# A nanobody interface with archaeal Rpo5

The site on Rpo5, a subunit of archaeal DNA-directed RNA polymerase, posed a mixed chemical problem. Aliphatic side chains and tyrosine rings lay close to arginines, so a binder had to cover oily surface while accommodating positive charge. The binder here was a 125-residue nanobody. Every structure was computed, and each verdict came from a prediction about the interface, with no affinity ever measured.

Target sequence: MTDQKPKIQIKPSEHVLVPKHEIVGEEERRTILERYGIRPDQLPYILSSDPAAKEIGAQPGDIVKVTRRSQTAGVSIYYRYVVEG

Starting nanobody: QVQLVESGGGLVQAGGSLRLACIASGRISSTYDMAWFRQAPGKEREFVAAIKLRDGSSYYGESVKGRFTISRDNAKNTVYLQMNRLKPEDTAVYFCAAVDFKGDFALGPIMYEFWGQGTQVTVSS

Co-folded model of the target and the binder:
């Protein structure tokens, strides 16, 4: 048993190979859906059981914003619709 | 995961032609859609064309329909954009993008998970 661990650790959600996942708030949700003229269920899906979705507490019906950092492409942002699964 | 590398950009005179290639590597499969987007200075990223790797069906943005052709070579994990009758307004950085998507064509950049770093196309008058 160890009581001491580094205060600075990289969480899986902050690693370059695991993109950041955030639940989209009401204002951003409305803005992106109106801007692109789409319904939420027209977005690609992420299952509520997906580890990244579970980590942030996403529920079916939420939209999740995903931020990927790439050495070649820089930062990319894309969206997923949470479905039960 | 999936890495995308564009090539084939450059300087060309109006009326000319250019062929872009996007080589995909990593965990890409036939369930992926691939697309080209472009971004001119001071403008938002604009959809150009998309192709389904599964069956080769394609969809084109209105401004390029009839002039550009998207195609695929699944054996080489490569998607091409043949650009004919180029105009100065086609000047932009062209980006390749990919997403594992089951619906109709994804026309918005917010739907695409993987992106290349872009290749510059400049059309002089």
């Amino acid at each position: 048993m160890t009581d001491q661990k580094p205060k600075i650790q990289i969480k899986p959600s902050e690693h370059v190979l695991v993109p950041k996942h955030e639940i989209v708030g009401e204002e951003e949700r409305r803005t992106i859906l109106e801007r692109y003229g789409i319904r939420p269920d027209q977005l690609p899906y992420i299952l509520s059981s997906d580890p990244a979705a579970k980590e942030i507490g996403a529920q079916p019906g939420d939209i999740v914003k995903v931020t990927r950092r790439s050495q070649t492409a820089g930062v990319s942002i894309y969206y997923r619709y949470v479905v039960e699964g | 995961q999936v890495q995308l590398v564009e090539s084939g950009g450059g300087l060309v005179q109006a009326g000319g032609s250019l062929r872009l290639a996007c080589i995909a590597s990593g965990r890409i499969s036939s369930t992926y859609d691939m697309a080209w987007f472009r971004q001119a200075p001071g403008k938002e990223r604009e959809f150009v064309a998309a192709i389904k790797l599964r069956d080769g069906s394609s969809y084109y943005g209105e401004s390029v329909k009839g002039r550009f052709t998207i195609s695929r070579d699944n054996a080489k994990n490569t998607v091409y954009l043949q650009m004919n009758r180029l105009k100065p307004e086609d000047t932009a950085v062209y980006f390749c993008a990919a997403v594992d998507f089951k619906g109709d064509f994804a026309l918005g950049p917010i739907m695409y998970e993987f992106w290349g770093q872009g290749t510059q196309v400049t059309v002089s008058s």

Numbering ran sequentially along each chain and followed no antibody scheme. A script chose the swaps, always in the nanobody, and each mutant was made from and compared with the incumbent, the best design up to that point. The starting design engaged Rpo5 mainly through its CDR3 loop, where all swaps lay unless otherwise stated.

## CDR3 across the nonpolar patch and the arginines

The first mutant changed methionine 111 to tryptophan, replacing a side chain that rested against the target's Ile38, Leu43 and Pro44. It was a poorer predicted binder and could not be placed reliably. A rigid indole may have fitted badly where a flexible chain had lain.

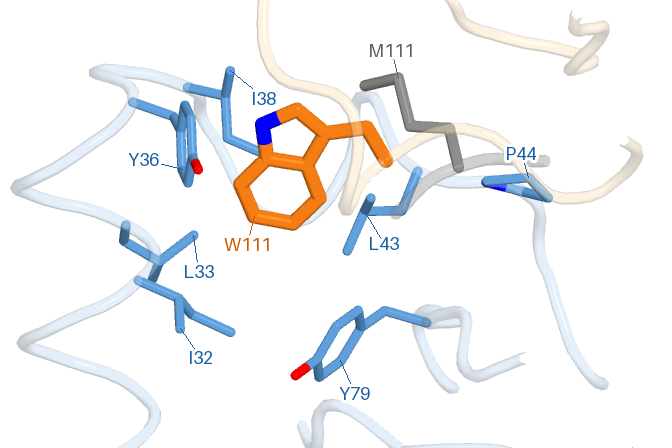
Methionine 111 to tryptophan near the target's Ile38, Leu43 and Pro44, with the old side chain gray, the new one orange and target residues blue. Dashes in these pictures mark polar contacts in a single prediction; the text goes by what most predictions agree on, which may be fewer bonds.

The next combined phenylalanine 101 to serine, tyrosine 112 to tryptophan, glutamate 113 to glutamine and phenylalanine 114 to leucine. On the target, the three rings had respectively covered Pro44, grazed Tyr78 and leaned on Arg68. The glutamate had formed salt bridges with Arg68 and Arg80, and both hydrogen-bonded to and lay against Tyr78. A poorer predicted binder resulted, its position uncertain. Lost charge pairing was one of several possible causes.

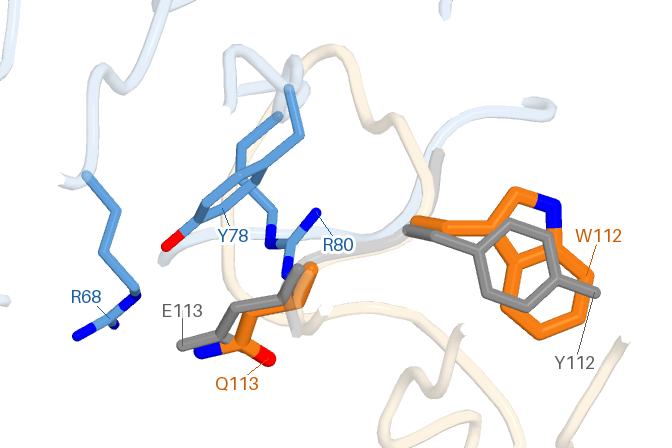
Glutamate 113 to glutamine and tyrosine 112 to tryptophan, overlaid on the earlier pose beside the target's Arg68, Tyr78 and Arg80.

Phenylalanine 114 to leucine was then tested alone, at the contact with the target's Arg68. This too was a poorer predicted binder, with no dependable arrangement. An aromatic face can stack against arginine's flat, charged end, which leucine probably could not imitate.

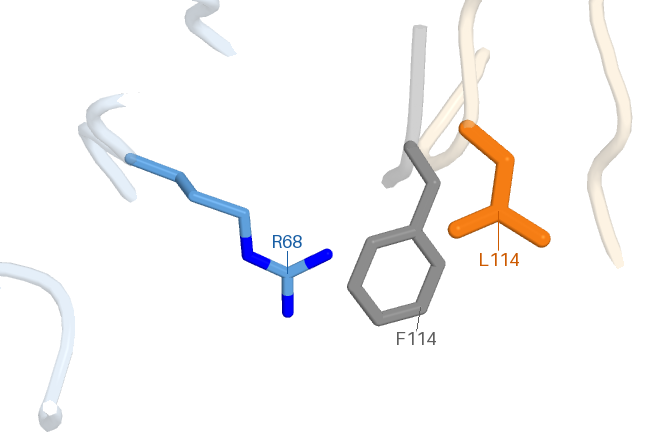
Phenylalanine 114 to leucine beside the target's Arg68.

Phenylalanine 101 to leucine, methionine 111 to leucine, glutamate 113 to serine and phenylalanine 114 to threonine together altered the residues facing the target's Ile38, Leu43, Pro44, Arg68, Tyr78 and Arg80. The mutant was a poorer predicted binder and docked ambiguously. It had shed two rings and a charge, so no single swap could be blamed.

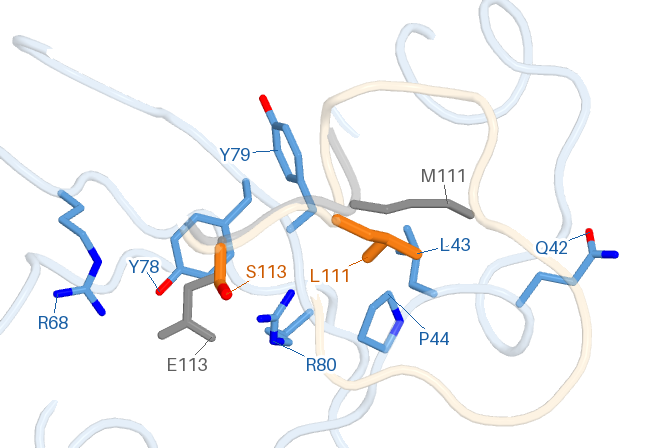
Methionine 111 to leucine and glutamate 113 to serine, overlaid on the earlier pose near the target's Leu43, Pro44, Arg68 and Arg80.

Threonine 31 to serine, at a CDR1 position without steady target contact, accompanied phenylalanine 101 to tyrosine, over the target's Pro44. The pair made a better predicted binder and became the incumbent. Tyr101 still covered Pro44, and now also lay against the target's Gln42 and hydrogen-bonded to its backbone, while Ser31 stayed out of contact. The binder's Ile110 gained the target's Ile32, and its Met111 lost Ile38. The added hydroxyl plausibly helped, although neither swap was tested alone.

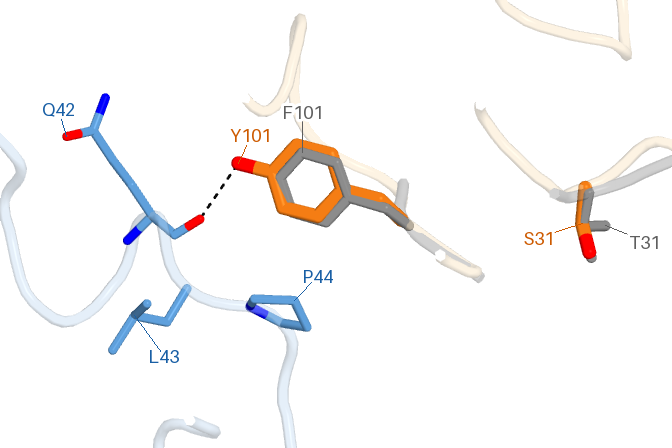
Phenylalanine 101 to tyrosine, made with threonine 31 to serine, with the target's Gln42, Leu43 and Pro44.

## The arginine pair and the strand at Tyr79

Glutamate 113 to isoleucine replaced the partner of the target's Arg68, Arg80 and Tyr78. The mutant was a far poorer predicted binder, for which no trustworthy complex emerged. A hydrocarbon presumably left both arginines without their counter-charge.

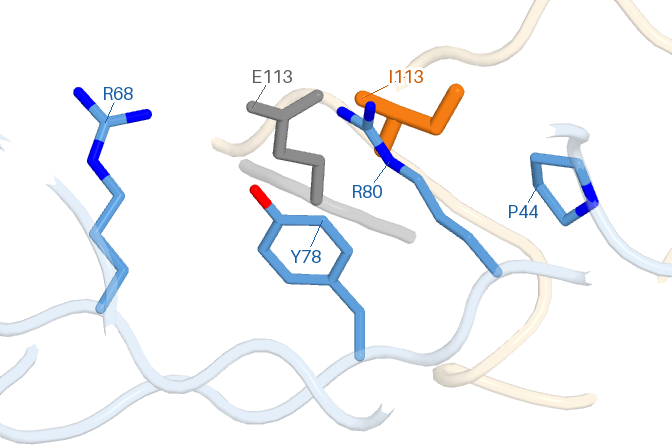
Glutamate 113 to isoleucine among the target's Arg68, Tyr78 and Arg80.

Isoleucine 110 to glycine removed a side chain that touched the target's Ile32, Tyr36 and Tyr79, at a residue hydrogen-bonded to Tyr79 backbone to backbone. It produced a much poorer predicted binder with no settled position. Glycine retained the atoms for that bond, so lost nonpolar contact and a looser loop were the likelier causes.

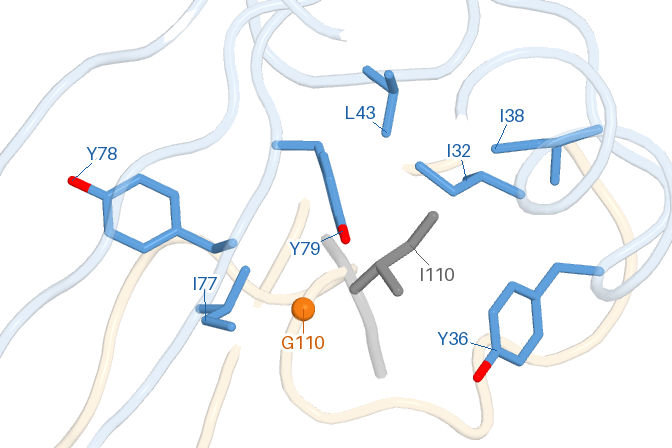
Isoleucine 110 to glycine near the target's Ile32, Tyr36 and Tyr79.

Tyrosine 101 to asparagine, glycine 108 to valine and glutamate 113 to tyrosine came together. On the target, the tyrosine had held Gln42 and Pro44, the glycine had brushed Tyr36, and the glutamate had bridged the arginines. The result was a far poorer predicted binder, not reliably docked. Losing the carboxylate might have been enough to explain it.

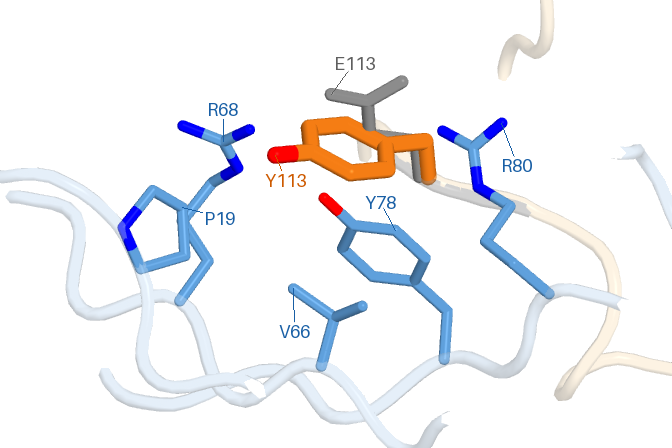
Glutamate 113 to tyrosine, overlaid on the earlier pose with the target's Arg68, Tyr78 and Arg80.

Another mutant carried tyrosine 101 to leucine, methionine 111 to asparagine and phenylalanine 114 to aspartate, changing contacts with the target's Gln42, Leu43, Pro44 and Arg68. It was a much poorer predicted binder, and its placement was doubtful. An acid near Arg68 apparently could not offset the loss of two rings and a nonpolar chain.

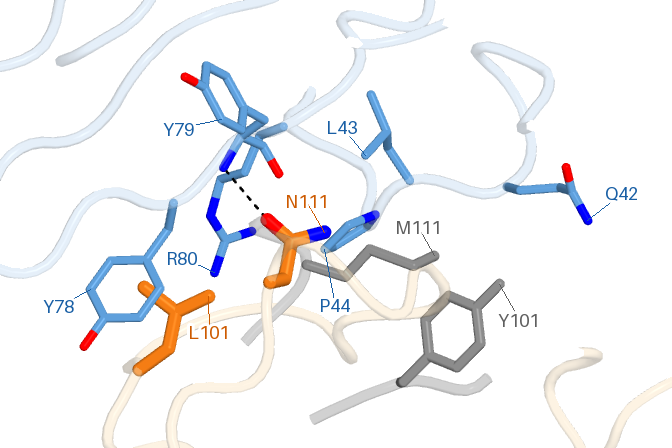
Methionine 111 to asparagine and tyrosine 101 to leucine near the target's Gln42, Leu43 and Pro44.

Valine 99 to isoleucine, at the fringe of the target's Pro44, was paired with tyrosine 101 to proline, at the contact with Gln42 and Pro44. A far poorer predicted binder followed, without a credible complex. Proline removed the aromatic ring and constrained the backbone, making it the likelier culprit, though this was not isolated.

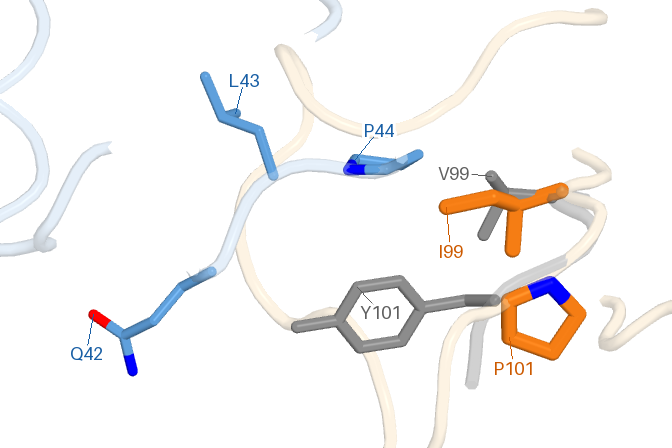
Tyrosine 101 to proline and valine 99 to isoleucine beside the target's Gln42, Leu43 and Pro44.

Glutamate 113 to phenylalanine offered a ring in place of the salt bridges to the target's Arg68 and Arg80. It was a far poorer predicted binder, with no clear binding geometry. Aromatic stacking seemed no substitute for charge at this position.

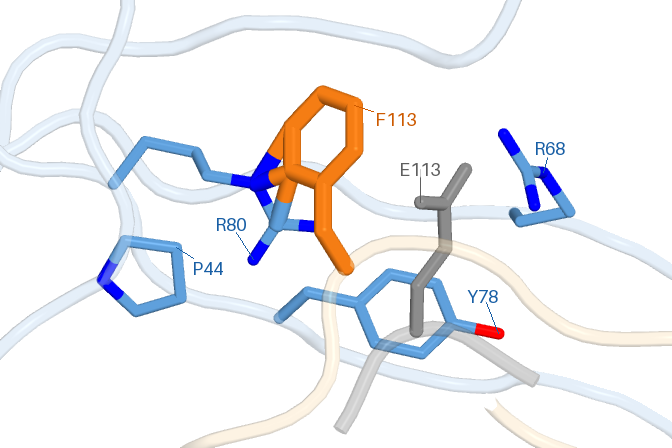
Glutamate 113 to phenylalanine with the target's Arg68, Tyr78 and Arg80.

Proline 109 to phenylalanine and phenylalanine 114 to glutamate altered residues lying on the target's Tyr36 and Arg68, respectively. This mutant was a poorer predicted binder and could not be positioned with confidence. Either the proline's rigidity or the ring against Arg68 may have been missed.

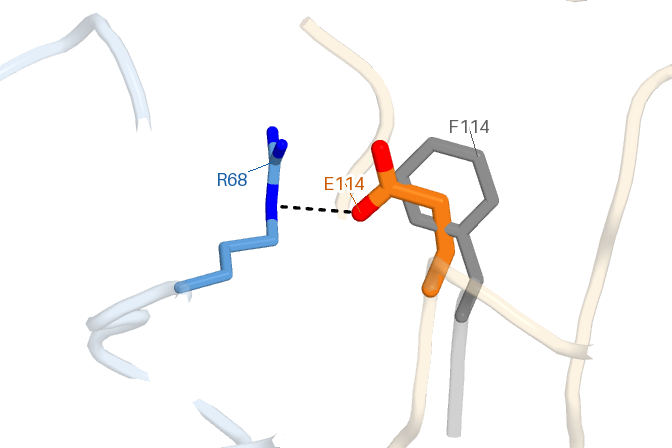
Phenylalanine 114 to glutamate beside the target's Arg68.

Tyrosine 101 to histidine, glycine 108 to serine and glutamate 113 to leucine revisited the contacts with the target's Gln42 and Pro44, its Tyr36, and its arginine pair. The combination was a much poorer predicted binder, with an unresolved pose. That agreed with the earlier losses of the carboxylate, leaving the other swaps hard to judge.

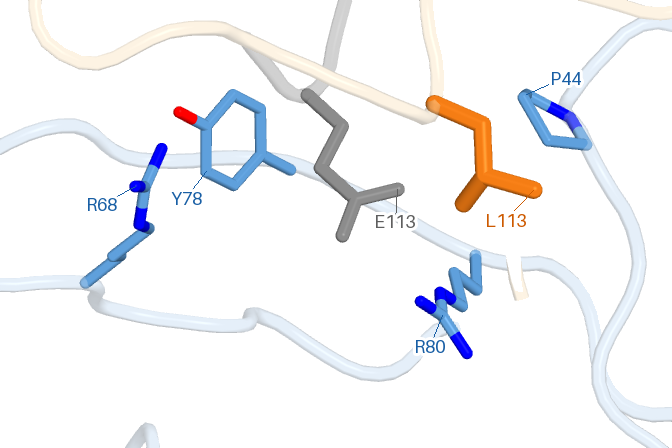
Glutamate 113 to leucine among the target's Arg68, Tyr78 and Arg80.

## The surface from Tyr36 to Tyr45

Isoleucine 110 to valine, methionine 111 to leucine and phenylalanine 114 to histidine changed residues touching the target's Ile32, Tyr36 and Tyr79, its Leu43 and Pro44, and its Arg68. Though chemically conservative, they gave a far poorer predicted binder with no secure placement. Small losses of reach and shape may have added up.

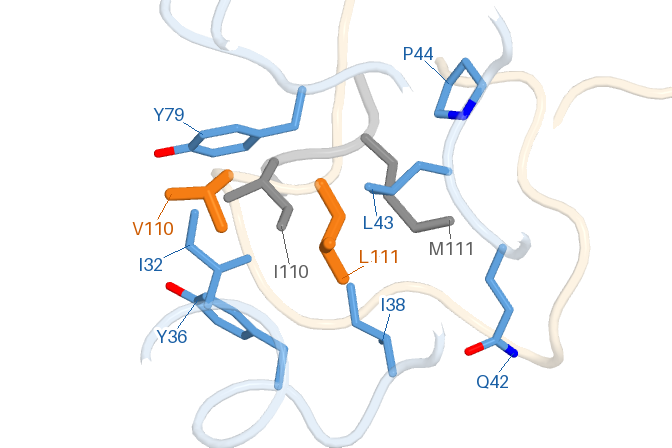
Isoleucine 110 to valine and methionine 111 to leucine near the target's Tyr36, Leu43, Pro44 and Tyr79.

Tyrosine 101 to tryptophan, glycine 108 to methionine and isoleucine 110 to methionine came next. On the target, the old residues had respectively engaged Gln42 and Pro44, skimmed Tyr36, and met Ile32, Tyr36 and Tyr79. The mutant was a better predicted binder and took over as incumbent. Trp101 gave up Gln42 but spanned the target's Pro44 and Tyr45, and Met108 covered Tyr36 and Ile38. Met110 exchanged Ile32 for Ile38 and Leu43, keeping its other contacts and the backbone bond. Broader nonpolar coverage from the set perhaps outweighed two further losses: the binder's Pro109 left Tyr36, and its Glu113 no longer hydrogen-bonded to Tyr78.

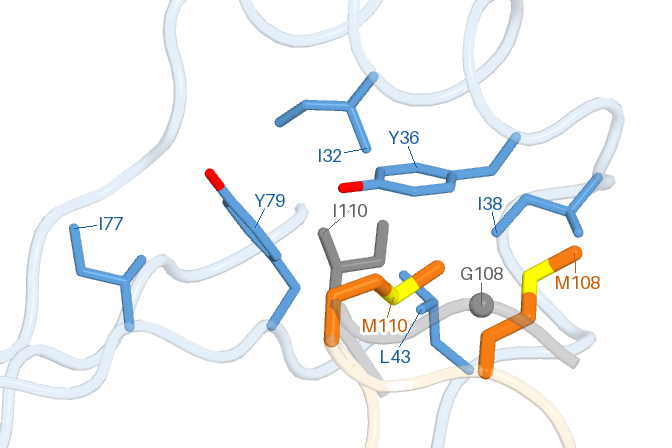
Isoleucine 110 to methionine and glycine 108 to methionine against the target's Tyr36, Ile38, Leu43 and Tyr79.

Tryptophan 101 to isoleucine, methionine 111 to phenylalanine, glutamate 113 to phenylalanine and phenylalanine 114 to leucine replaced the partners of the target's Leu43, Pro44, Tyr45, Tyr78 and arginine pair. This was a far poorer predicted binder, lacking a convincing complex. The last two swaps had each been unfavorable alone and probably contributed again.

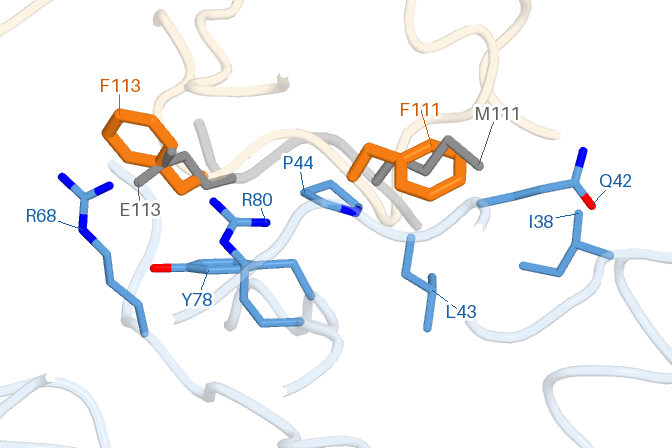
Methionine 111 to phenylalanine and glutamate 113 to phenylalanine near the target's Leu43, Pro44, Arg68 and Arg80.

Serine 58 to threonine in CDR2 and lysine 102 to arginine, both without steady target contact, joined methionine 108 to proline and methionine 110 to isoleucine. Both methionines had touched the target's Tyr36 and Ile38, and the second also Leu43 and Tyr79. A better predicted binder emerged and became the incumbent. Pro108 kept only Tyr36, Ile110 kept Tyr36 and Tyr79 with the backbone bond, and Thr58 and Arg102 made no lasting contact. The binder's Trp101 gained the target's Leu43, and its Pro109 regained Tyr36. These contacts did not clearly explain the improvement, though a stiffer loop might have helped.

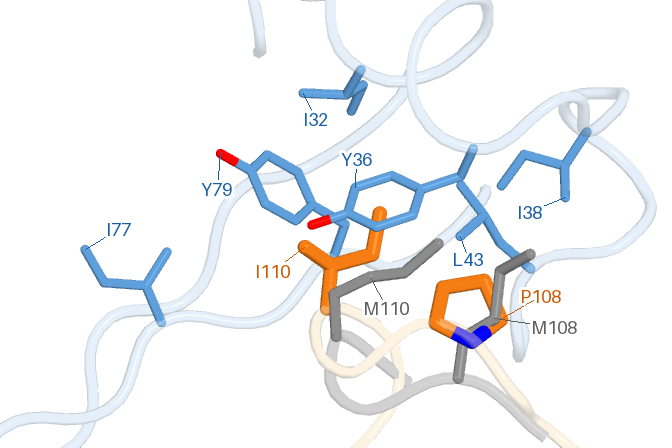
Methionine 110 to isoleucine and methionine 108 to proline with the target's Tyr36, Ile38, Leu43 and Tyr79.

Valine 99 to lysine, tryptophan 101 to valine, proline 108 to isoleucine and isoleucine 110 to leucine were made together. The valine had grazed the target's Pro44 and Arg80, the tryptophan had covered Leu43, Pro44 and Tyr45, and the other two had shared Tyr36, with the isoleucine also on Tyr79. The mutant was a much poorer predicted binder and had no reliable pose. Losing the indole and placing a positive charge near Arg80 were both plausible causes.

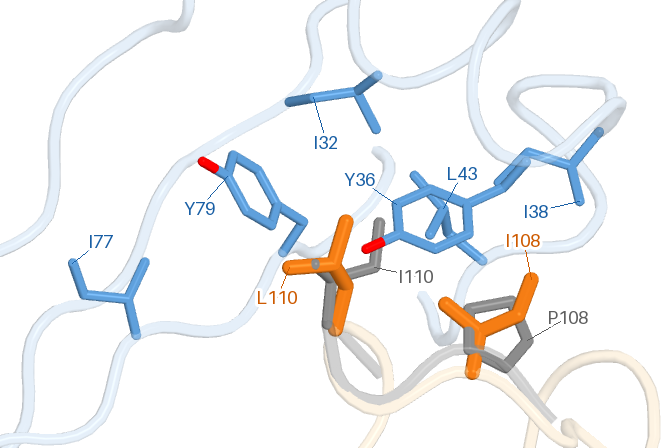
Isoleucine 110 to leucine and proline 108 to isoleucine near the target's Tyr36, Ile38 and Tyr79.

Proline 108 to leucine changed a residue that lay against the target's Tyr36. This single swap yielded a better predicted binder and a new incumbent. Leu108 reached both Tyr36 and Ile38, although the binder's Trp101 lost Leu43 and its Pro109 lost Tyr36. Leucine's longer reach over the nonpolar patch probably accounted for the gain.

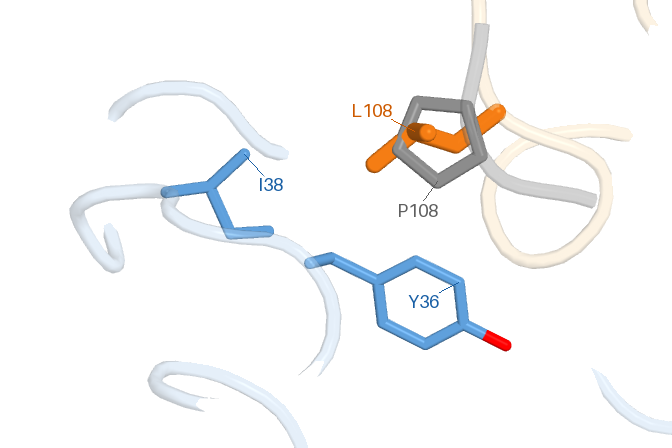
Proline 108 to leucine against the target's Tyr36 and Ile38.

## The whole interface

That mutant was the best overall, a far better predicted binder than the start, with a confidently modelled interface. It differed from the starting nanobody at Ser31, Thr58, Trp101, Arg102 and Leu108.

Final nanobody: QVQLVESGGGLVQAGGSLRLACIASGRISSSYDMAWFRQAPGKEREFVAAIKLRDGSTYYGESVKGRFTISRDNAKNTVYLQMNRLKPEDTAVYFCAAVDWRGDFALLPIMYEFWGQGTQVTVSS

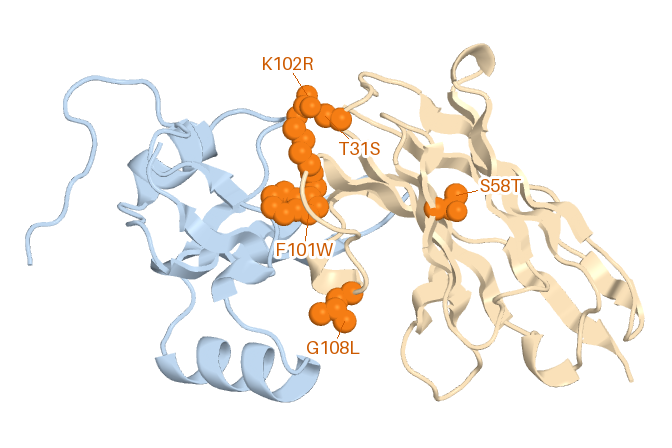
The final complex, with the target pale blue, the binder pale orange and side chains that differ from the start shown as orange spheres.

The predictions favored a CDR3 that paired nonpolar coverage with one well-placed acid. The binder's Glu113 bridged the target's Arg68 and Arg80, with Phe114 supplying an aromatic face against Arg68. Position 110 suited isoleucine, or methionine in one combination, lying on the target's Tyr36 and Tyr79 and bonding to the Tyr79 backbone. Flexible Met111 covered the target's Leu43 and Pro44, with a backbone hydrogen bond involving Arg80. Leucine was preferred to proline at 108, over the target's Tyr36 and Ile38. A large aromatic at 101, over Pro44, featured in every incumbent, though that position was never changed alone. The framework's Gln1, Glu44 and Gln117 met the target's Arg68, Arg35 and Thr72, respectively, but went untested.

The clearest things to avoid, according to the predictions, were an uncharged residue at 113, glycine at 110, tryptophan at 111 and loss of the ring at 114.